# Side-chain changes in a minibinder against an ArsR-type helix-turn-helix protein

The surface covered by the binder runs from the end of one target helix, across a glycine-proline turn and the start of the next helix, to a pair of strands and their connecting loop. It mixes exposed backbone and nonpolar side chains with charged residues. The target is an HTH arsR-type domain-containing protein from Kocuria palustris, and the binder is a helical protein of 64 residues.

Target sequence: MAYMMRVPSQPSAVHEAAQLLGNTLRLAILNLLREGPFSRAYAADRLGVNESNLSRQLSILTEHDLVTAEMMPGRGRPMLYAINEEAVETMLTLVGNYVRGLPLDRD

Starting binder sequence: MTQIEKDKQELKEIREAKKNGDDPDMVYIMYKRLWWRTKKRDAESPLAKKVKKELEEFKAILEQ

Backbone model:
């Protein structure tokens, strides 16, 4: 992920959320996933981006558990990516609470 | 147009794509996304049940 300055007093979870959410393509991917899963080819067509750039960002989202991947049915299996709704909602709530000065969910 | 009316229209479009022999991966994805949306609104609605049934039938064909 691209460099993002560390703020010493900021919780590490907020820093990680800022890194993951601070990318226009990753936000577009999550937005498109809100209405259901897709393949790379589907997303590339809908977003107007090449599959190589999309694959990189999907890998980052998958590594951080915001997106899951499964095989499509049948032979010649492109991966089907789906949103991890609970993880994404938790992260958005964390960032929103932090910015608003509300208690973070630390338990 | 209401979201329900949009979803019914989308189901018609999926059925046409399937009949026309469009890319079966794309047809499957279209069904999955429509099921995802209709399920979230009301999984017990006639529309959601119909979409789920057609999705499972198409999935079975792909797995043959």
């Amino acid at each position: 992920m691209a460099y993002m300055m560390r703020v010493p007093s900021q919780p590490s979870a907020v820093h990680e959320a800022a890194q993951l959410l601070g990318n226009t393509l990753r936000l577009a991917i999550l937005n498109l996933l809100r209405e259901g899963p897709f393949s790379r080819a589907y997303a590339a067509d809908r977003l107007g981006v090449n599959e190589s750039n999309l694959s990189r960002q999907l890998s980052i989202l998958t590594e951080h558990d915001l997106v899951t991947a499964e095989m499509m049915p049948g032979r010649g299996r492109p991966m089907l990516y789906a949103i991890n709704e609970e993880a994404v909602e938790t992260m958005l709530t964390l960032v929103g609470n932090y910015v608003r000065g509300l208690p973070l969910d630390r338990d | 147009m209401t979201q329900i009316e949009k979803d019914k229209q989308e189901l018609k479009e999926i059925r046409e794509a399937k009949k026309n022999g469009d890319d079966p991966d794309m047809v499957y994805i279209m069904y999955k996304r429509l099921w995802w949306r209709t399920k979230k609104r009301d999984a017990e609605s006639p529309l959601a049940k119909k979409v789920k049934k057609e999705l499972e039938e198409f999935k079975a064909i792909l797995e043959q």

Structures and outcomes alike were computed, not measured, with each change judged by how a prediction model rated the interface. Each round began from the best design so far and was compared with it.

## Round 1: R37E

R37E came out behind in the prediction. Arg37, on the binder's second helix, had formed a salt bridge with target Glu35, and the variant had no reliable pose. Facing one carboxylate with another probably introduced repulsion.

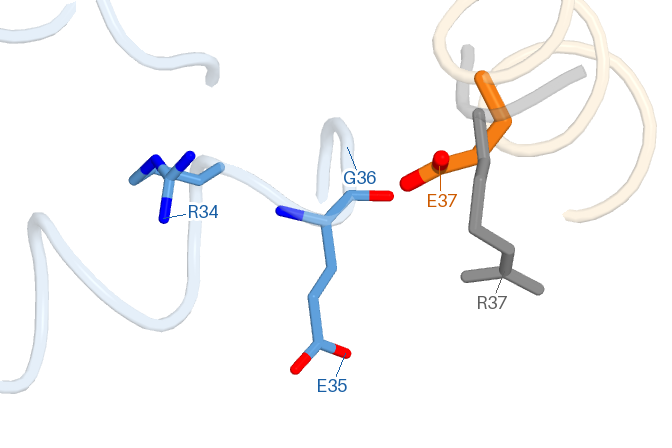
R37E beside target Arg34, Glu35 and Gly36, with the old side chain gray, the new one orange and target residues blue. Only one of the repeated predictions is pictured each time, with dashes for its possible hydrogen bonds; the description keeps to bonds found in a majority of the models.

## Round 2: Y28K/L62I

Y28K/L62I ranked lower. Binder Tyr28, on the second helix, had lain against target Met72 and Pro73, while Leu62 reached that proline from the third. The model could not place the variant confidently. Lysine lacks a flat face to cover this nonpolar loop, although either change could have been responsible.

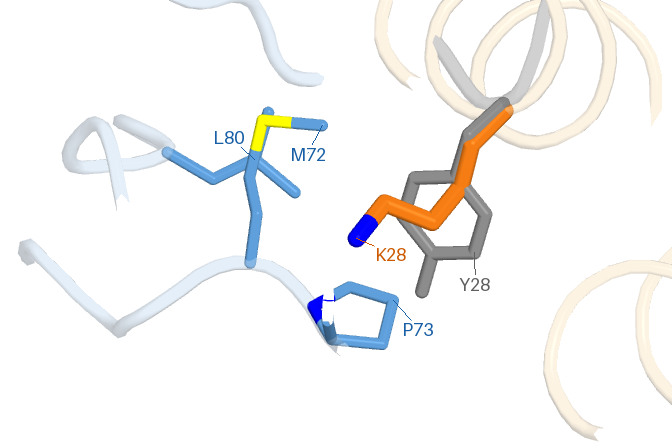
Y28K near target Met72 and Pro73, overlaid on the earlier pose.

## Round 3: D25A/I29K

By the model, D25A/I29K was less likely to bind. In the binder's second helix, Asp25 had touched target Met72 and Pro78, and Ile29 had nestled among Phe38, Ser39, Tyr42, Met72 and Leu80. No dependable complex emerged, possibly because a charge was forced into this largely hydrophobic patch.

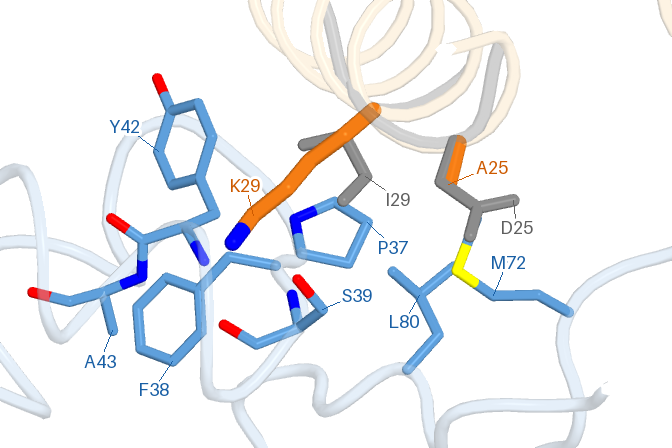
D25A/I29K near target Phe38, Tyr42 and Met72, overlaid on the earlier pose.

## Round 4: I29L

I29L also fell behind in the prediction, leaving the binder's placement uncertain. Leucine matches isoleucine in size and is similarly hydrophobic, but branches farther from the backbone. The patch around target Phe38 and Met72 therefore seemed sensitive to shape.

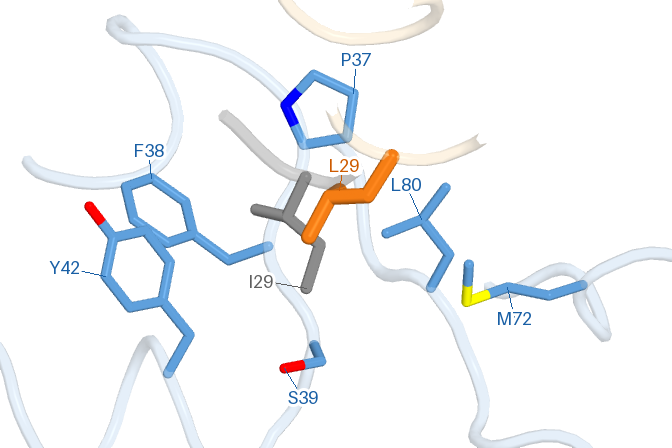
I29L among target Phe38, Tyr42, Met72 and Leu80.

## Round 5: I29W/R37E/L62I

The combination I29W/R37E/L62I ranked lower. It gave no trustworthy pose. Tryptophan may have crowded the patch that held binder Ile29, but R37E was already unfavorable alone, and the contact with target Pro73 was altered too.

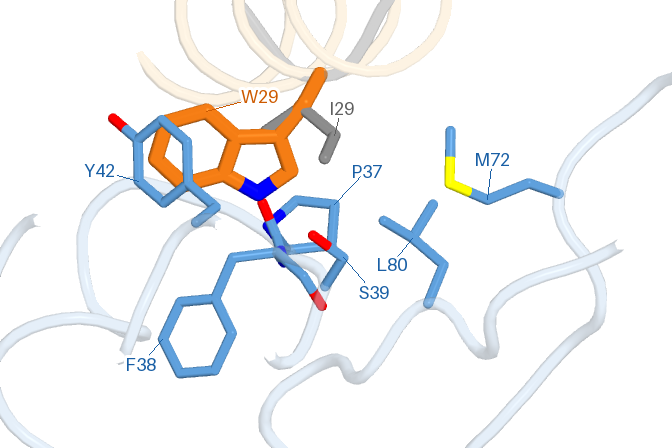
I29W near target Phe38, Tyr42 and Met72, overlaid on the earlier pose.

## Round 6: R33W/L62I

The prediction put R33W/L62I behind. Arg33, on the binder's second helix, had hydrogen-bonded to target Tyr42 and the backbone of Leu32 and Gly36. A rigid indole could hardly reproduce that network, which may explain the unresolved pose, though L62I was not tested separately.

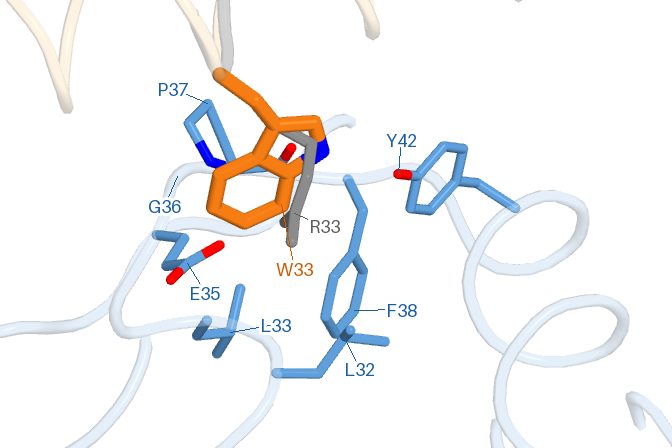
R33W near target Leu32, Gly36 and Tyr42, overlaid on the earlier pose.

## Round 7: K32A

K32A came out ahead in the prediction and was carried forward. Binder Lys32, in the second helix, had rested on target Pro37, whereas alanine only grazed Pro37 and Leu80. Binder Arg33 gained a hydrogen bond to the Pro37 backbone, suggesting that the smaller neighbor let the helix settle differently against the turn. This came despite losing the binder's Arg37 salt bridge and the packing of its Met26 on target Ala41 and Ile29 on target Leu80.

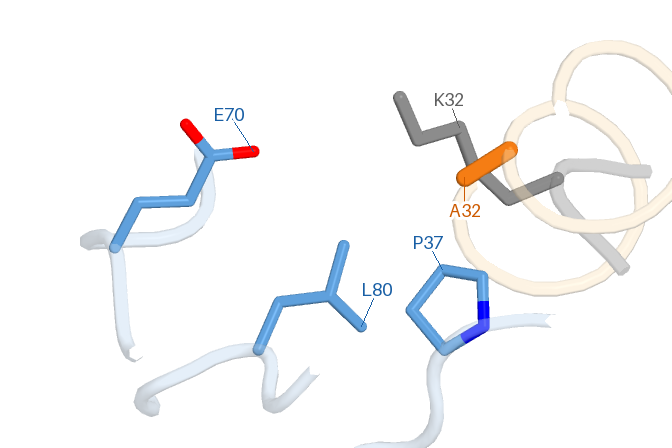
K32A beside target Pro37, Glu70 and Leu80.

## Round 8: Y28M

Y28M ranked below the best design so far. No convincing pose was found once binder Tyr28 was replaced. Methionine is nonpolar but flexible, and presumably covered target Met72 and Pro73 less well than a ring.

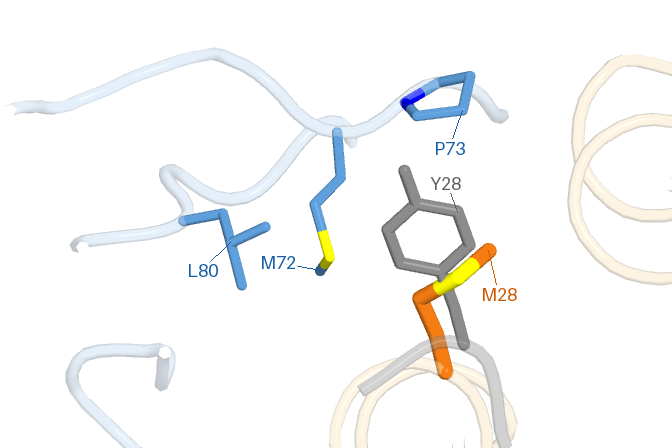
Y28M beside target Met72, Pro73 and Leu80.

## Round 9: Y28H

With Y28H, the model again made binding less likely. Histidine kept tyrosine's contacts with target Met72 and Pro73, so these alone did not explain the drop. Its smaller, more polar ring may have been a poorer partner.

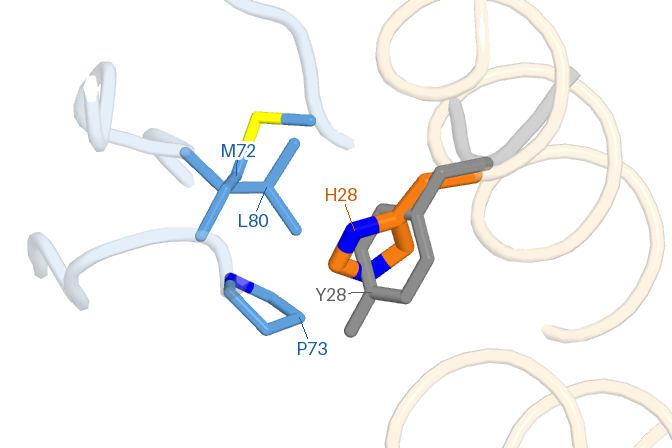
Y28H near target Met72 and Pro73.

## Round 10: I29R/R33H/L62N

I29R/R33H/L62N came out far behind in the prediction. Charged or polar groups replaced binder residues that had packed on target Phe38 and Pro73, while histidine shortened the reach toward the Gly36 and Pro37 backbone. Any of these could have contributed to the uncertain placement.

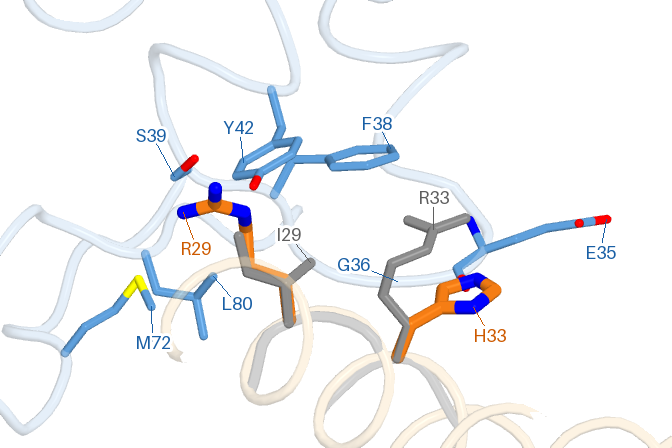
I29R/R33H near target Gly36, Phe38 and Tyr42, overlaid on the earlier pose.

## Round 11: I29V/R33F/L62R

I29V/R33F/L62R ranked much lower. The model settled on no clear arrangement. Phenylalanine cannot donate the side-chain hydrogen bonds of binder Arg33, a plausible cause, but the smaller residue at 29 and the new charge near target Pro73 came with it.

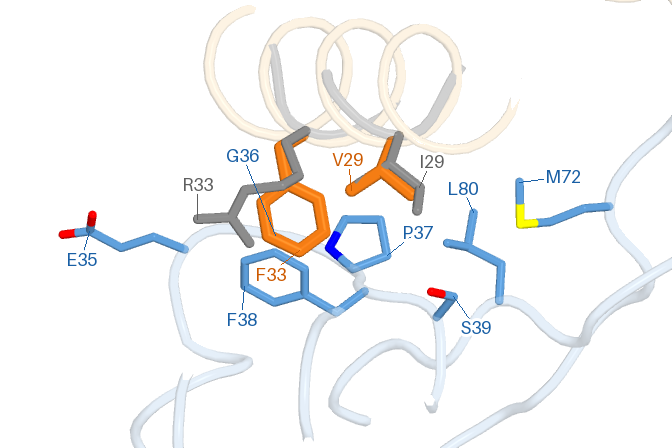
I29V/R33F near target Gly36, Pro37 and Phe38, overlaid on the earlier pose.

## Round 12: M26H/V27I/I29V

M26H/V27I/I29V ranked higher and became the best design so far. All three lay in the binder's second helix. His26 packed on target Tyr42 as methionine had, and position 27 made no lasting contact before or after. Val29 kept Phe38, Tyr42 and Met72 but lost Ser39. Valine shares isoleucine's branching next to the backbone, which may suit the patch, but the gain could not be assigned to one change.

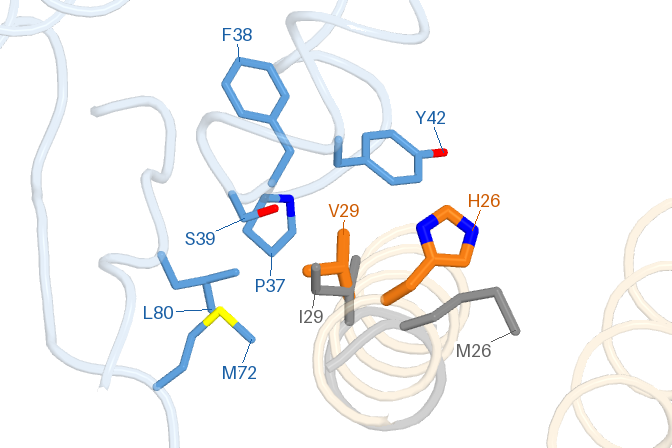
M26H/I29V beside target Phe38, Tyr42 and Met72.

## Round 13: E54D

E54D left the ranking essentially unchanged and was not kept. Neither acid at this position in the binder's third helix made persistent contact with the target, consistent with the shorter side chain mattering little.

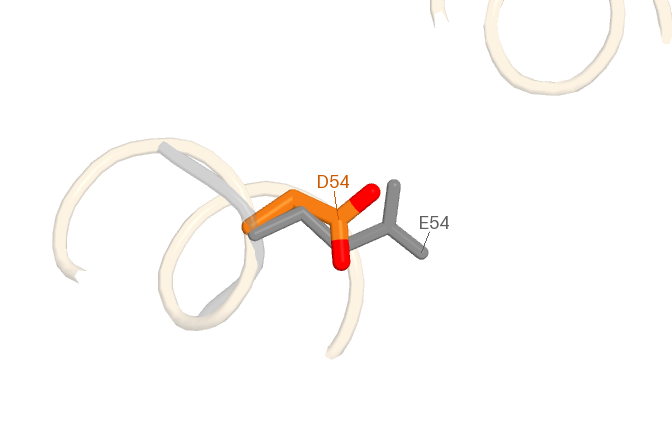
E54D, with no target residue close enough to be drawn.

## Round 14: R33N/E63R

By the model, R33N/E63R was far less likely to bind. Binder Asn33 still hydrogen-bonded to the backbone of target Gly36 and Pro37, but lost the bonds to Leu32 and Tyr42 that Arg33 made in the best design so far, along with most of its packing. On the third helix, Arg63 only brushed target Pro73, where glutamate had packed. Asparagine was probably too short, although both losses may have counted.

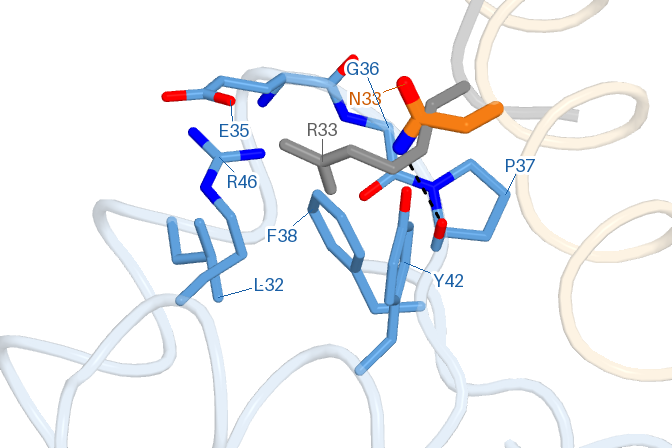
R33N near target Leu32, Gly36, Pro37 and Tyr42.

## Round 15: Y28A/V29W/K40F

Y28A/V29W/K40F fell far behind in the prediction. The binder lost its ring against target Pro73, gained bulk where valine had met Phe38, and gave up the salt bridge from its second-helix Lys40 to target Glu85. With no credible pose, these effects could not be separated.

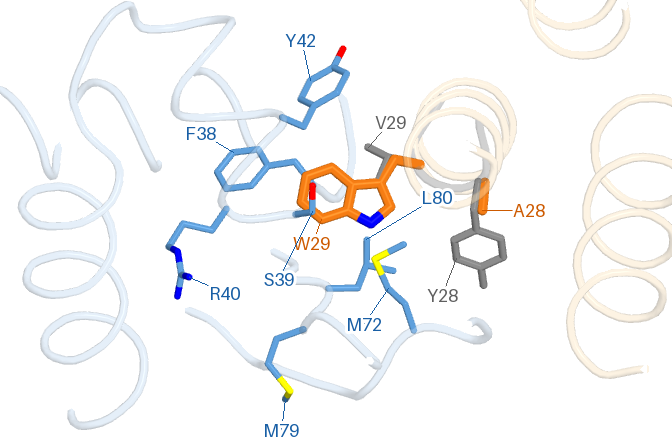
Y28A/V29W near target Phe38, Tyr42 and Met72, overlaid on the earlier pose.

## Round 16: W36E/E63Y

The ranking dropped sharply with W36E/E63Y. Trp36, on the binder's second helix, had covered target Glu35, Gly36, Pro37, Ile83 and Glu85 and hydrogen-bonded to the Arg34 backbone. The variant could not be positioned reliably. Swapping a broad ring for an acid near target glutamates was a likely cause, though E63Y also altered a contact with target Pro73.

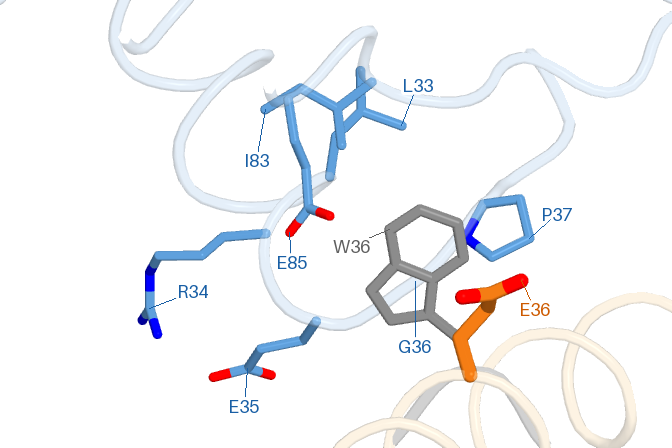
W36E near target Glu35, Pro37, Ile83 and Glu85, overlaid on the earlier pose.

## Round 17: R33K

R33K alone ranked far lower. The positive charge remained, yet the pose became uncertain. Binder Arg33 had bonded to target Tyr42 and the backbone of Leu32, Gly36 and Pro37, so the site apparently needed the reach and spread-out donors of a guanidinium group, which lysine's amine could not supply.

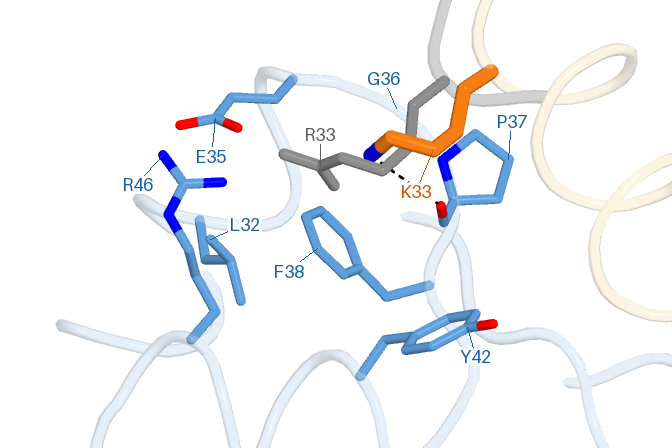
R33K near target Leu32, Gly36, Pro37 and Tyr42.

## Round 18: D25N/M30L

D25N/M30L came out ahead in the prediction and was retained. Binder Asn25 stayed against target Met72, lost Pro78 and formed a hydrogen bond to the Arg75 backbone. Farther along the helix, Leu30 lightly touched target Tyr42, where methionine had made no consistent contact. A neutral amide, able to donate as well as accept hydrogen bonds, may suit this loop, but either change could have helped.

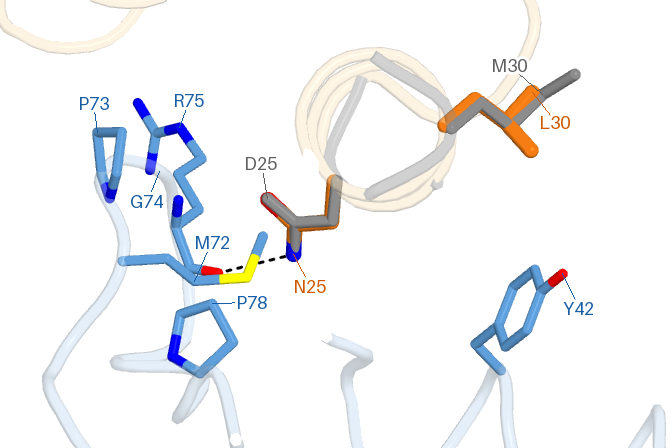
D25N/M30L near target Tyr42, Met72 and Arg75.

## Round 19: V29L/A32V/R33M

The model made V29L/A32V/R33M much less likely to bind. It yielded no secure pose. Methionine removed the hydrogen bonds of binder Arg33 and the salt bridge it now made with target Glu35. Leucine at 29 had been unfavorable earlier, and valine at 32 added bulk beside target Pro37, so the cause may have been shared.

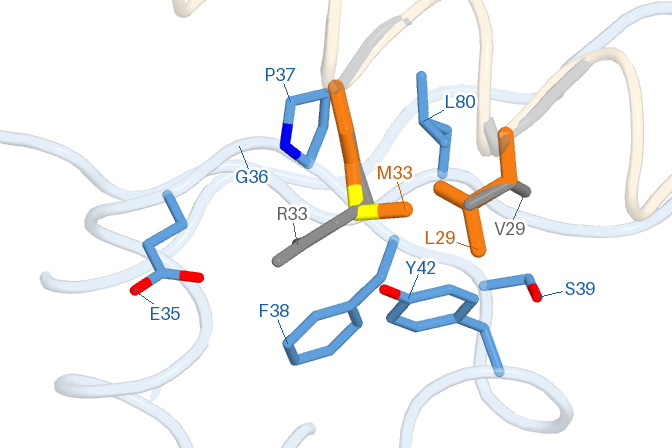
V29L/R33M near target Glu35, Pro37, Phe38 and Tyr42, overlaid on the earlier pose.

## The resulting design

The best design overall came from round 18 and carried D25N/M26H/V27I/I29V/M30L/K32A. It ranked far higher than the starting binder, with a confidently predicted interface.

Final binder sequence: MTQIEKDKQELKEIREAKKNGDDPNHIYVLYARLWWRTKKRDAESPLAKKVKKELEEFKAILEQ

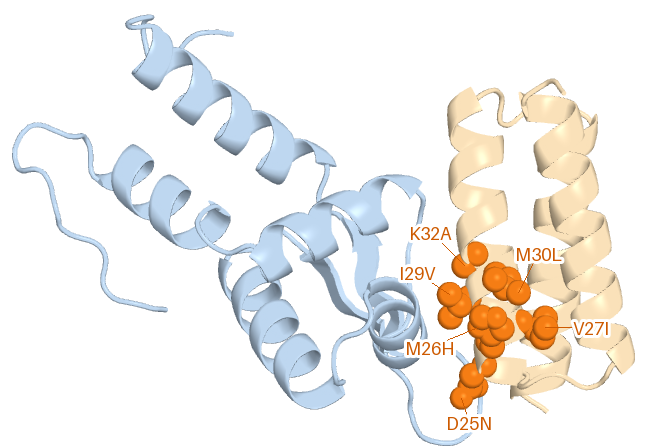
The final complex, with the target pale blue, the binder pale orange and side chains that differ from the start as orange spheres.

## What the target wants from a binder

The predictions favored an interface carried by the binder's second helix, with Arg33 bonding to the backbone of target Leu32, Gly36 and Pro37 and to the side chains of Glu35 and Tyr42. Every variant replacing it ranked much lower or lower, even though the arginine sat near the like charge of target Arg46. Beside it, the model preferred alanine to lysine at 32, a compact isoleucine or valine at 29 against target Phe38, Tyr42 and Met72, and tyrosine at 28 over target Met72 and Pro73.

Evidence for the other binder positions came from combined changes. The favored design had Trp36 across target Pro37 and Ile83, Lys40 paired with Glu85, Asn25 at the Arg75 backbone, His26 on Tyr42 and Leu62 against Pro73.

The predictions argued against an acid at binder position 37, lysine at 33, leucine at 29, and methionine or histidine at 28. Less directly, they disfavored charge or bulk at 29 and an acid at 36.